Designing a nanobody against mimivirus N-glycosidase R617

The starting design is a nanobody (VHH) with no reliably modelled position on its target, N-glycosidase R617 from Acanthamoeba polyphaga mimivirus. All structures and binding outcomes here are computed predictions, not measurements.

Target sequence, possibly one domain of the protein: METDKYVFFHGANKNQAGVHIFSQWFPVNFKEYLNGEEFAEYVSAEQYMMAHKALLFGDMFHFKKIMECSKQCKIKYLGRRVRNFNPTIWDKHKFDIVTEGNRLKFSQNPDLMKRLLETGNKTIVEASPSDKIWGIGLTAQQAVNIPENKWPGKNLLGKVLMKIREENQQ

Starting design: EVKLVESGGGLVQPGGSLRLSCAASGFTLADYSLGWYRQTPGKQRDLVADINADDISNYGDSVKGRFTISRDNTKNTVYLQMNSLKPEDTAVYYCAALQYPIVLELYWGQGTQVTVSS

Backbone model:
């Protein structure tokens, strides 16, 4: 759903506006380099996020399992099993991790970057009724009837996407 | 120069034991997560064991109860004690050191061959 002010998205399934590409679960390949050498290739922004969560907590076992997997629900499951998880440390780093993963995703896929820039200055919103951290905790239909300051979720993924959009507007 | 150097591999009979060592130079292991991986020809490296900077260890299912990872920060060295060795443990064993989140640093050693054969 797109209004004059908002671009609402939820899930990776195709929709009329092509906003399914903003989902962490959207299938897309992108590479990460360390010291000029390919470190890893990812199949989604979700895999990047979960892989870097494992790296953040020194869990090389789950890092490897996450990198061997291409199914997004299993990748999410493996991320929940990352050992020695500390929510205070994760909360400190999660925004920057998800930002870098999406930066790689969009910078390496010009068609996706074009669609992101086409959102102009609209507020990008993950309308997930079940996610109050990365989404707003509401469906798009619920959100349009409520003032933005009353939305229960932080919309961190929308903020990541708008940050990347701003970095690439000229 | 940053280096990881494995040693202690070799030929051993089934049921035998080996102790692998991985010595670090050019950096201090104390703040790193350390791991042992193994690779057979034509396959990707499999995680055998890891130990984080707080000395919490994890093991692959096939080695749990037989292998022990440990570190000695005074010798800047990580160890893998391998007991009750089986022919399927035959592989090249690599050590790795990982530091995150300030800078992603991942270092690998050159590998040491372990062969378990009658």

Numbering runs sequentially along each chain and follows no antibody scheme. CDR1, CDR2 and CDR3 are the binder's variable loops, and each candidate is made from the best design so far.

1. Binder Y100 lies in CDR3, with no known partners while the pose is unsettled. Does Y100->L make a stronger binder, a weaker one, or no difference? A weaker one, by prediction. Leucine keeps a hydrophobic side chain but gives up the aromatic ring and hydroxyl. Either might matter, though this candidate also lacks a dependable pose that could show why.

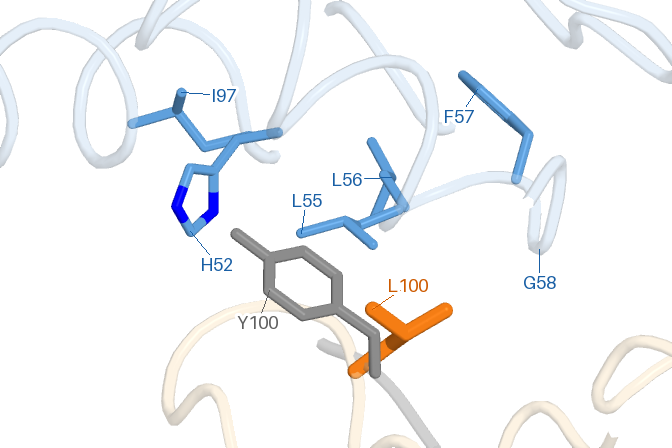
Y100->L, with the old side chain in gray, the new one in orange, and target residues including H52, L55 and L56 in blue. These views use one predicted model apiece and draw its polar contacts as dashes; a bond that most other predictions lack is treated as absent in the text.

2. The next candidate pairs Y100->L with D50->N, which removes a negative charge from CDR2. Neither original residue has established contacts. Does this candidate hold the target more tightly? Seemingly not; its predicted grip loosens, and its placement stays uncertain. Neutralizing position 50 does not rescue the leucine, but the effect of D50->N alone is unknown.

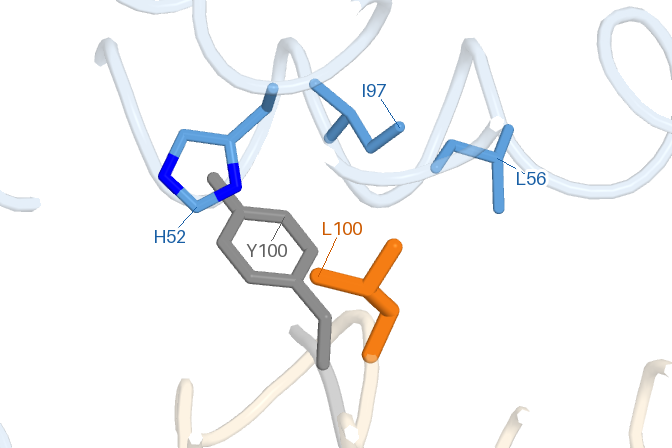
Y100->L near target H52, L56 and I97, with the old binder laid onto the new pose.

3. I56->S in CDR2 and L98->V in CDR3 shrink two hydrophobic side chains whose partners are unresolved. Would this candidate bind less well than the starting design? Yes, it is predicted to bind less well. Lost nonpolar surface is one possible cause, but no clear pose emerges and neither mutation can be singled out.

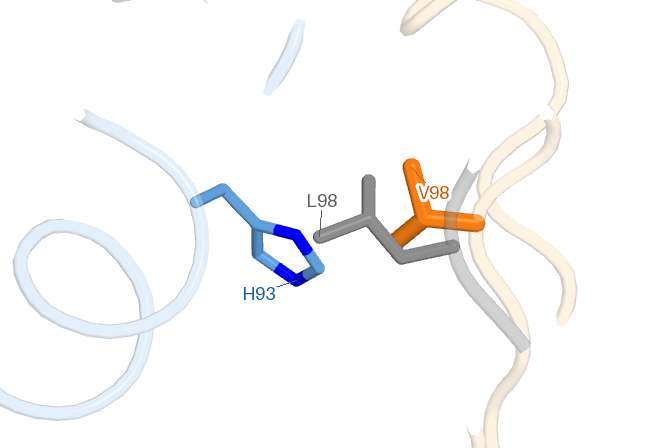
L98->V and target H93, with the old binder superimposed on the new pose.

4. I56->Y and N58->Y put two aromatic rings into CDR2, again at positions with no assigned contacts. Would they be worth keeping for binding purposes? No, predicted binding declines. Tyrosines are common in antibody interfaces, yet these leave the binder without a settled position, so there are no contacts to explain the loss.

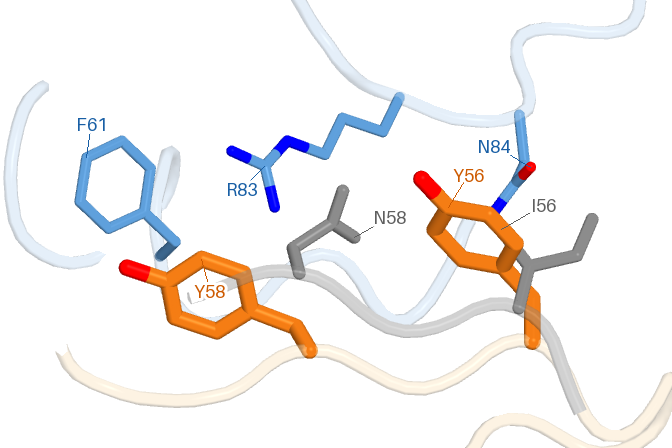
I56->Y and N58->Y with target F61, R83 and N84.

5. L104->Y replaces a CDR3 leucine, its partners still unknown, with a larger and partly polar side chain. Is this candidate going to bind worse? Yes, worse in the prediction. Its pose is too uncertain to show whether size or polarity is responsible, and the starting design remains the best design so far.

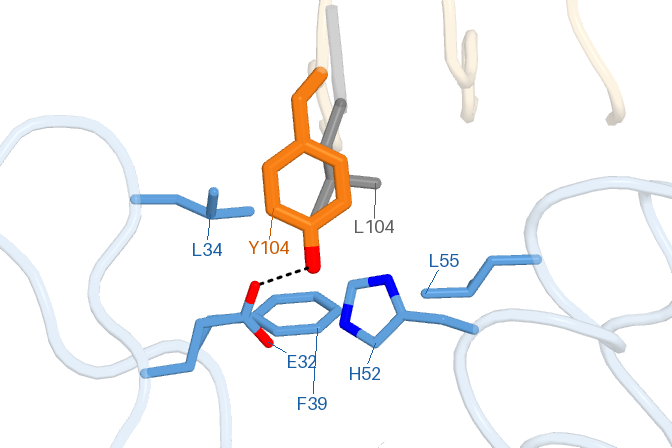
L104->Y among target residues including L34, F39 and L55.

6. P101->T changes a CDR3 proline that has no defined contacts. Would switching to this candidate improve binding? Yes, an improvement is predicted, and the mutation is carried forward. The binder now has a credible pose, in which T101 only grazes H93 in a target helix. So light a contact hardly explains the gain. More plausibly, removing proline's backbone constraint lets CDR3 present its other side chains better.

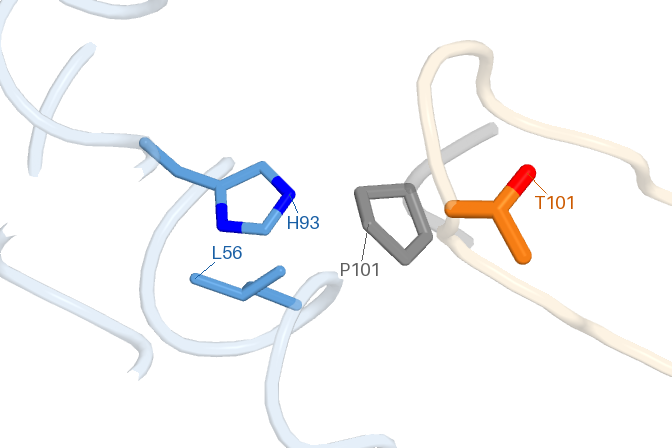
P101->T beside target L56 and H93.

7. In CDR3, T101 brushes target H93, while L104 rests against target L34, F39 and L55. Do T101->Q and L104->Q together strengthen binding, weaken it, or leave it unchanged? They are predicted to weaken it greatly, and the pose becomes unreliable. A polar amide probably suits that hydrophobic patch of strand and helix residues poorly, although the mutation at 101 may share the blame.

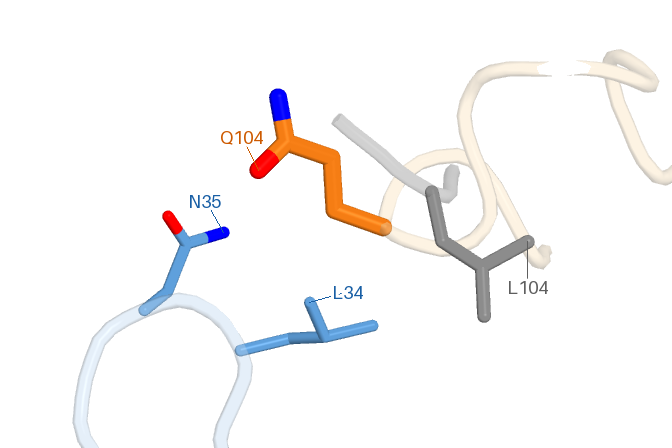
L104->Q near target L34 and N35, with the old binder laid onto the new pose.

8. Binder L98 in CDR3 nestles against target L55 and M60. Does the L98->F candidate hold on more tightly? Seemingly not; its modelled grip loosens sharply, and it can no longer be placed with confidence. Both side chains are hydrophobic, so the likely problem is shape: a broad, rigid ring may not fit where leucine does.

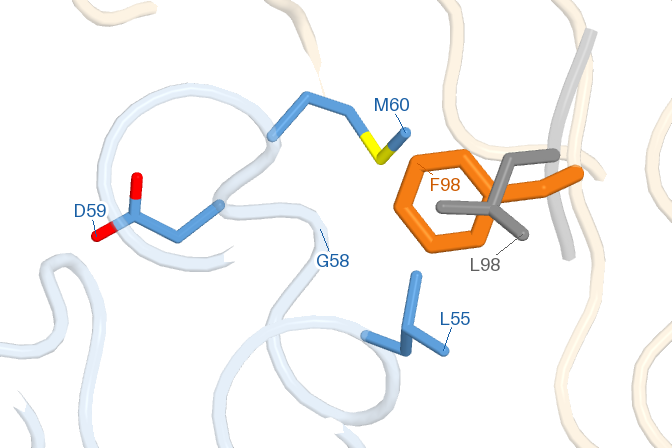
L98->F with target L55, G58, D59 and M60.

9. Binder S33 in CDR1 lies against target G58, while D54 in CDR2 makes no lasting contact. Would a candidate with S33->A and D54->G bind less well than the best design so far? No, it is predicted to bind better, and both mutations are kept. A33 still meets G58, G54 lightly touches target N84, and binder I56 gains a backbone hydrogen bond to target R83. Alanine may suit the close approach to G58, and glycine may let CDR2 settle nearer the target loop, but their contributions cannot be separated.

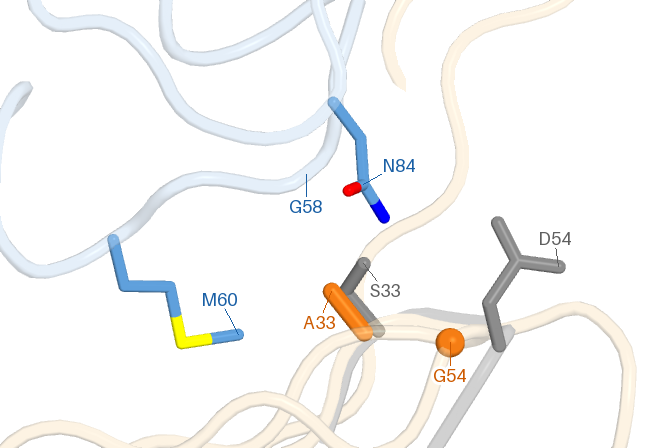
S33->A and D54->G with target G58, M60 and N84.

10. Binder D50 in CDR2 forms a salt bridge with target R83, hydrogen-bonds to the backbone of target M60 and F61, and presses on M60, all close to the like charge of target D59. Binder A97 in CDR3 has no steady partner. Would D50->E and A97->M be worth adopting? No, predicted binding declines steeply, and the defined pose is lost. Glutamate keeps the charge, but its extra length may disrupt the hydrogen bonds. The bulkier methionine could also disturb CDR3.

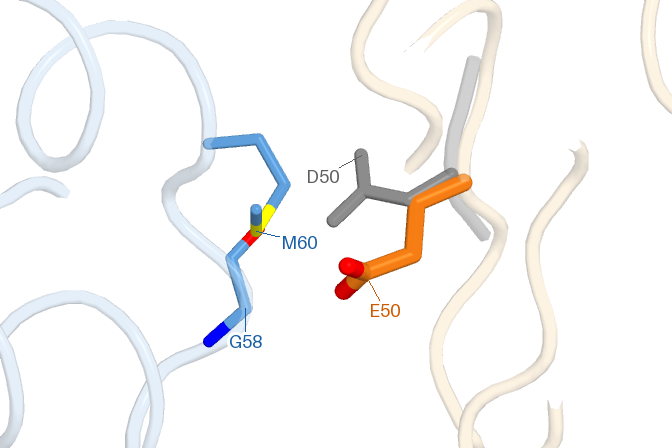
D50->E near target G58 and M60, with the old binder overlaid on the new pose.

11. In CDR2, I56 makes its backbone hydrogen bond to target R83, and N58 leans on target F61. Is a candidate with I56->N and N58->A going to bind worse? No, it is predicted to bind far better, and both mutations are carried forward. In place of the R83 bond, N56 hydrogen-bonds to target N84 and lies against it, while A58 keeps the F61 contact. An amide is a natural partner for another amide, and a methyl group suits a phenyl ring, so either mutation or both could account for the gain.

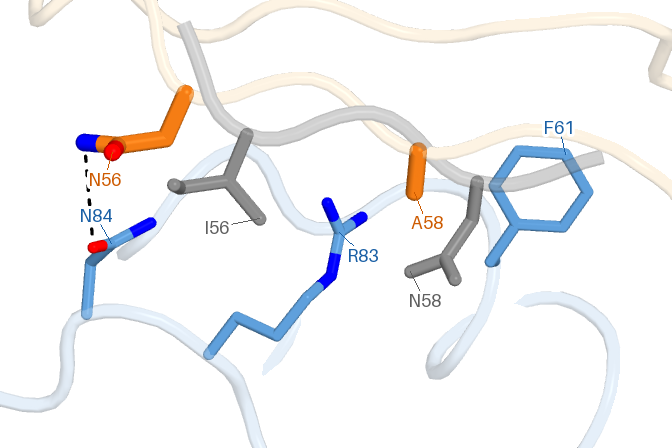
I56->N and N58->A with target F61, R83 and N84.

12. L98->T puts a smaller, more polar residue where the CDR3 leucine meets target L55 and M60. Would swapping the best design so far for this candidate improve binding? No, the prediction is a setback. T98 loses L55 and only skims M60. Binder D46 also loses its salt bridge to target K64, though binder I102 gains contact with target D96. Together with the phenylalanine and valine candidates, this suggests that position 98 needs a hydrophobic side chain of leucine's size and shape.

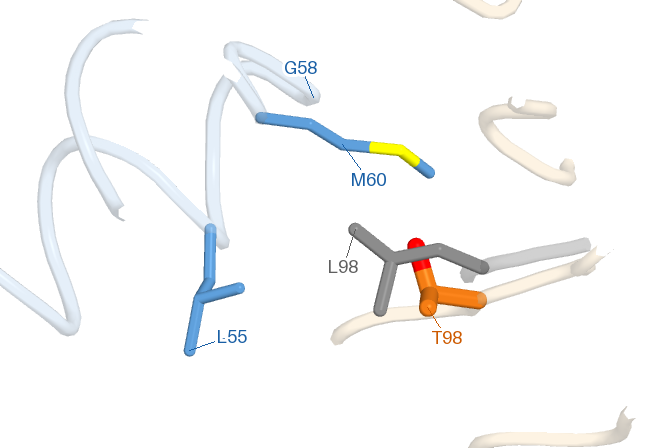
L98->T beside target L55, G58 and M60.

13. In CDR2, N52 makes glancing contact with target F57 and N84, and A53 has no regular partner. Do N52->S and A53->T give a stronger binder, a weaker one, or no change? A weaker one, as computed. S52 brushes only N84, and T53 finds no partner. Binder D50 stops packing against target F61, as does binder N56 against N84, and binder D46 comes near the like charge of target E68. These shifts seem to outweigh a new contact from binder L47 to target K64 and a backbone hydrogen bond from N56 to target R83.

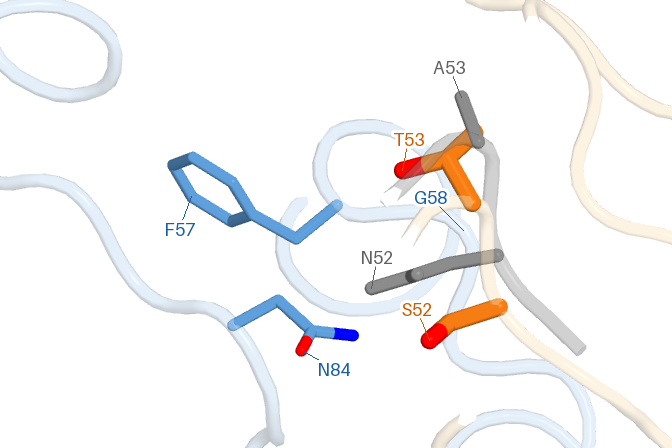
N52->S and A53->T with target F57, G58 and N84.

14. Neither A30 in CDR1 nor Q99 in CDR3 consistently touches the target. Does a candidate with A30->S and Q99->R hold on more tightly? Seemingly not; its predicted grip stays similar, and the mutations are not kept. Neither new side chain engages the target, which probably explains the lack of change. Elsewhere, binder L106 gains packing against target L34, while binder N56 loses its packing against target N84.

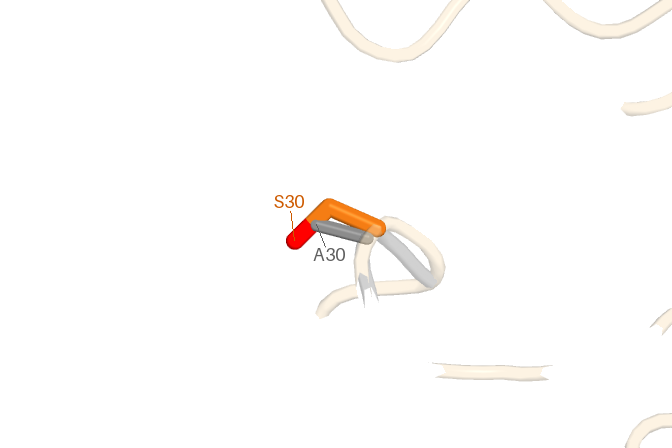
A30->S, with no target residue close enough to be drawn.

The best design overall is candidate 11, which carries S33->A, D54->G, I56->N, N58->A and P101->T. It is predicted to bind far better than the starting design, and its interface is modelled with confidence.

Final design: EVKLVESGGGLVQPGGSLRLSCAASGFTLADYALGWYRQTPGKQRDLVADINAGDNSAYGDSVKGRFTISRDNTKNTVYLQMNSLKPEDTAVYYCAALQYTIVLELYWGQGTQVTVSS

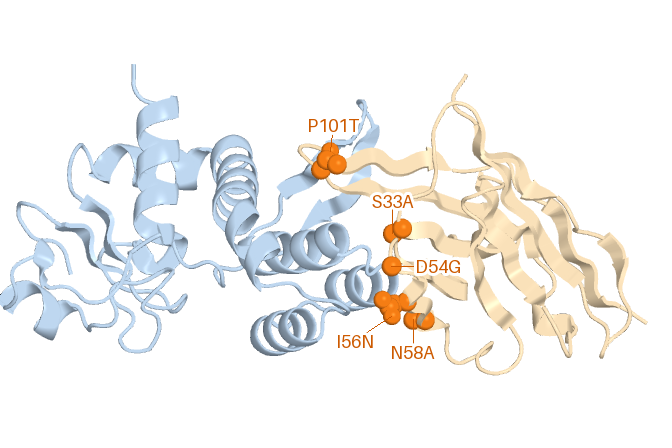
The whole final complex, with the target in pale blue, the binder in pale orange, and side chains that differ from the start as orange spheres.

Against this target, the predictions favor a CDR3 that covers hydrophobic surface with well-fitted side chains. Binder L98 meets target L55 and M60, binder L104 covers target L34, F39 and L55, and binder L106 also rests on F39. Binder Y100 lies against target H52, L55 and L56 and hydrogen-bonds to H52. Threonine is preferred to proline at binder position 101, probably for the loop shape it allows.

The predictions also favor short side chains facing the target's loops. Binder D50 links to target R83 and the backbone of M60 and F61, binder N56 pairs with target N84, and alanines at 33 and 58 sit against target G58 and F61, respectively. The binder's framework contributes too, with Y37 on target M60, L47 on target M60 and F61, and D46 in a salt bridge with target K64.

The predictions argue against an aromatic or small polar residue at binder position 98 and, from the starting design, against leucine at 100 or tyrosine at 104. Glutamine at 104, replacements for D50, and mutations at 52 and 53 also look unfavorable, although that evidence comes only from paired mutations.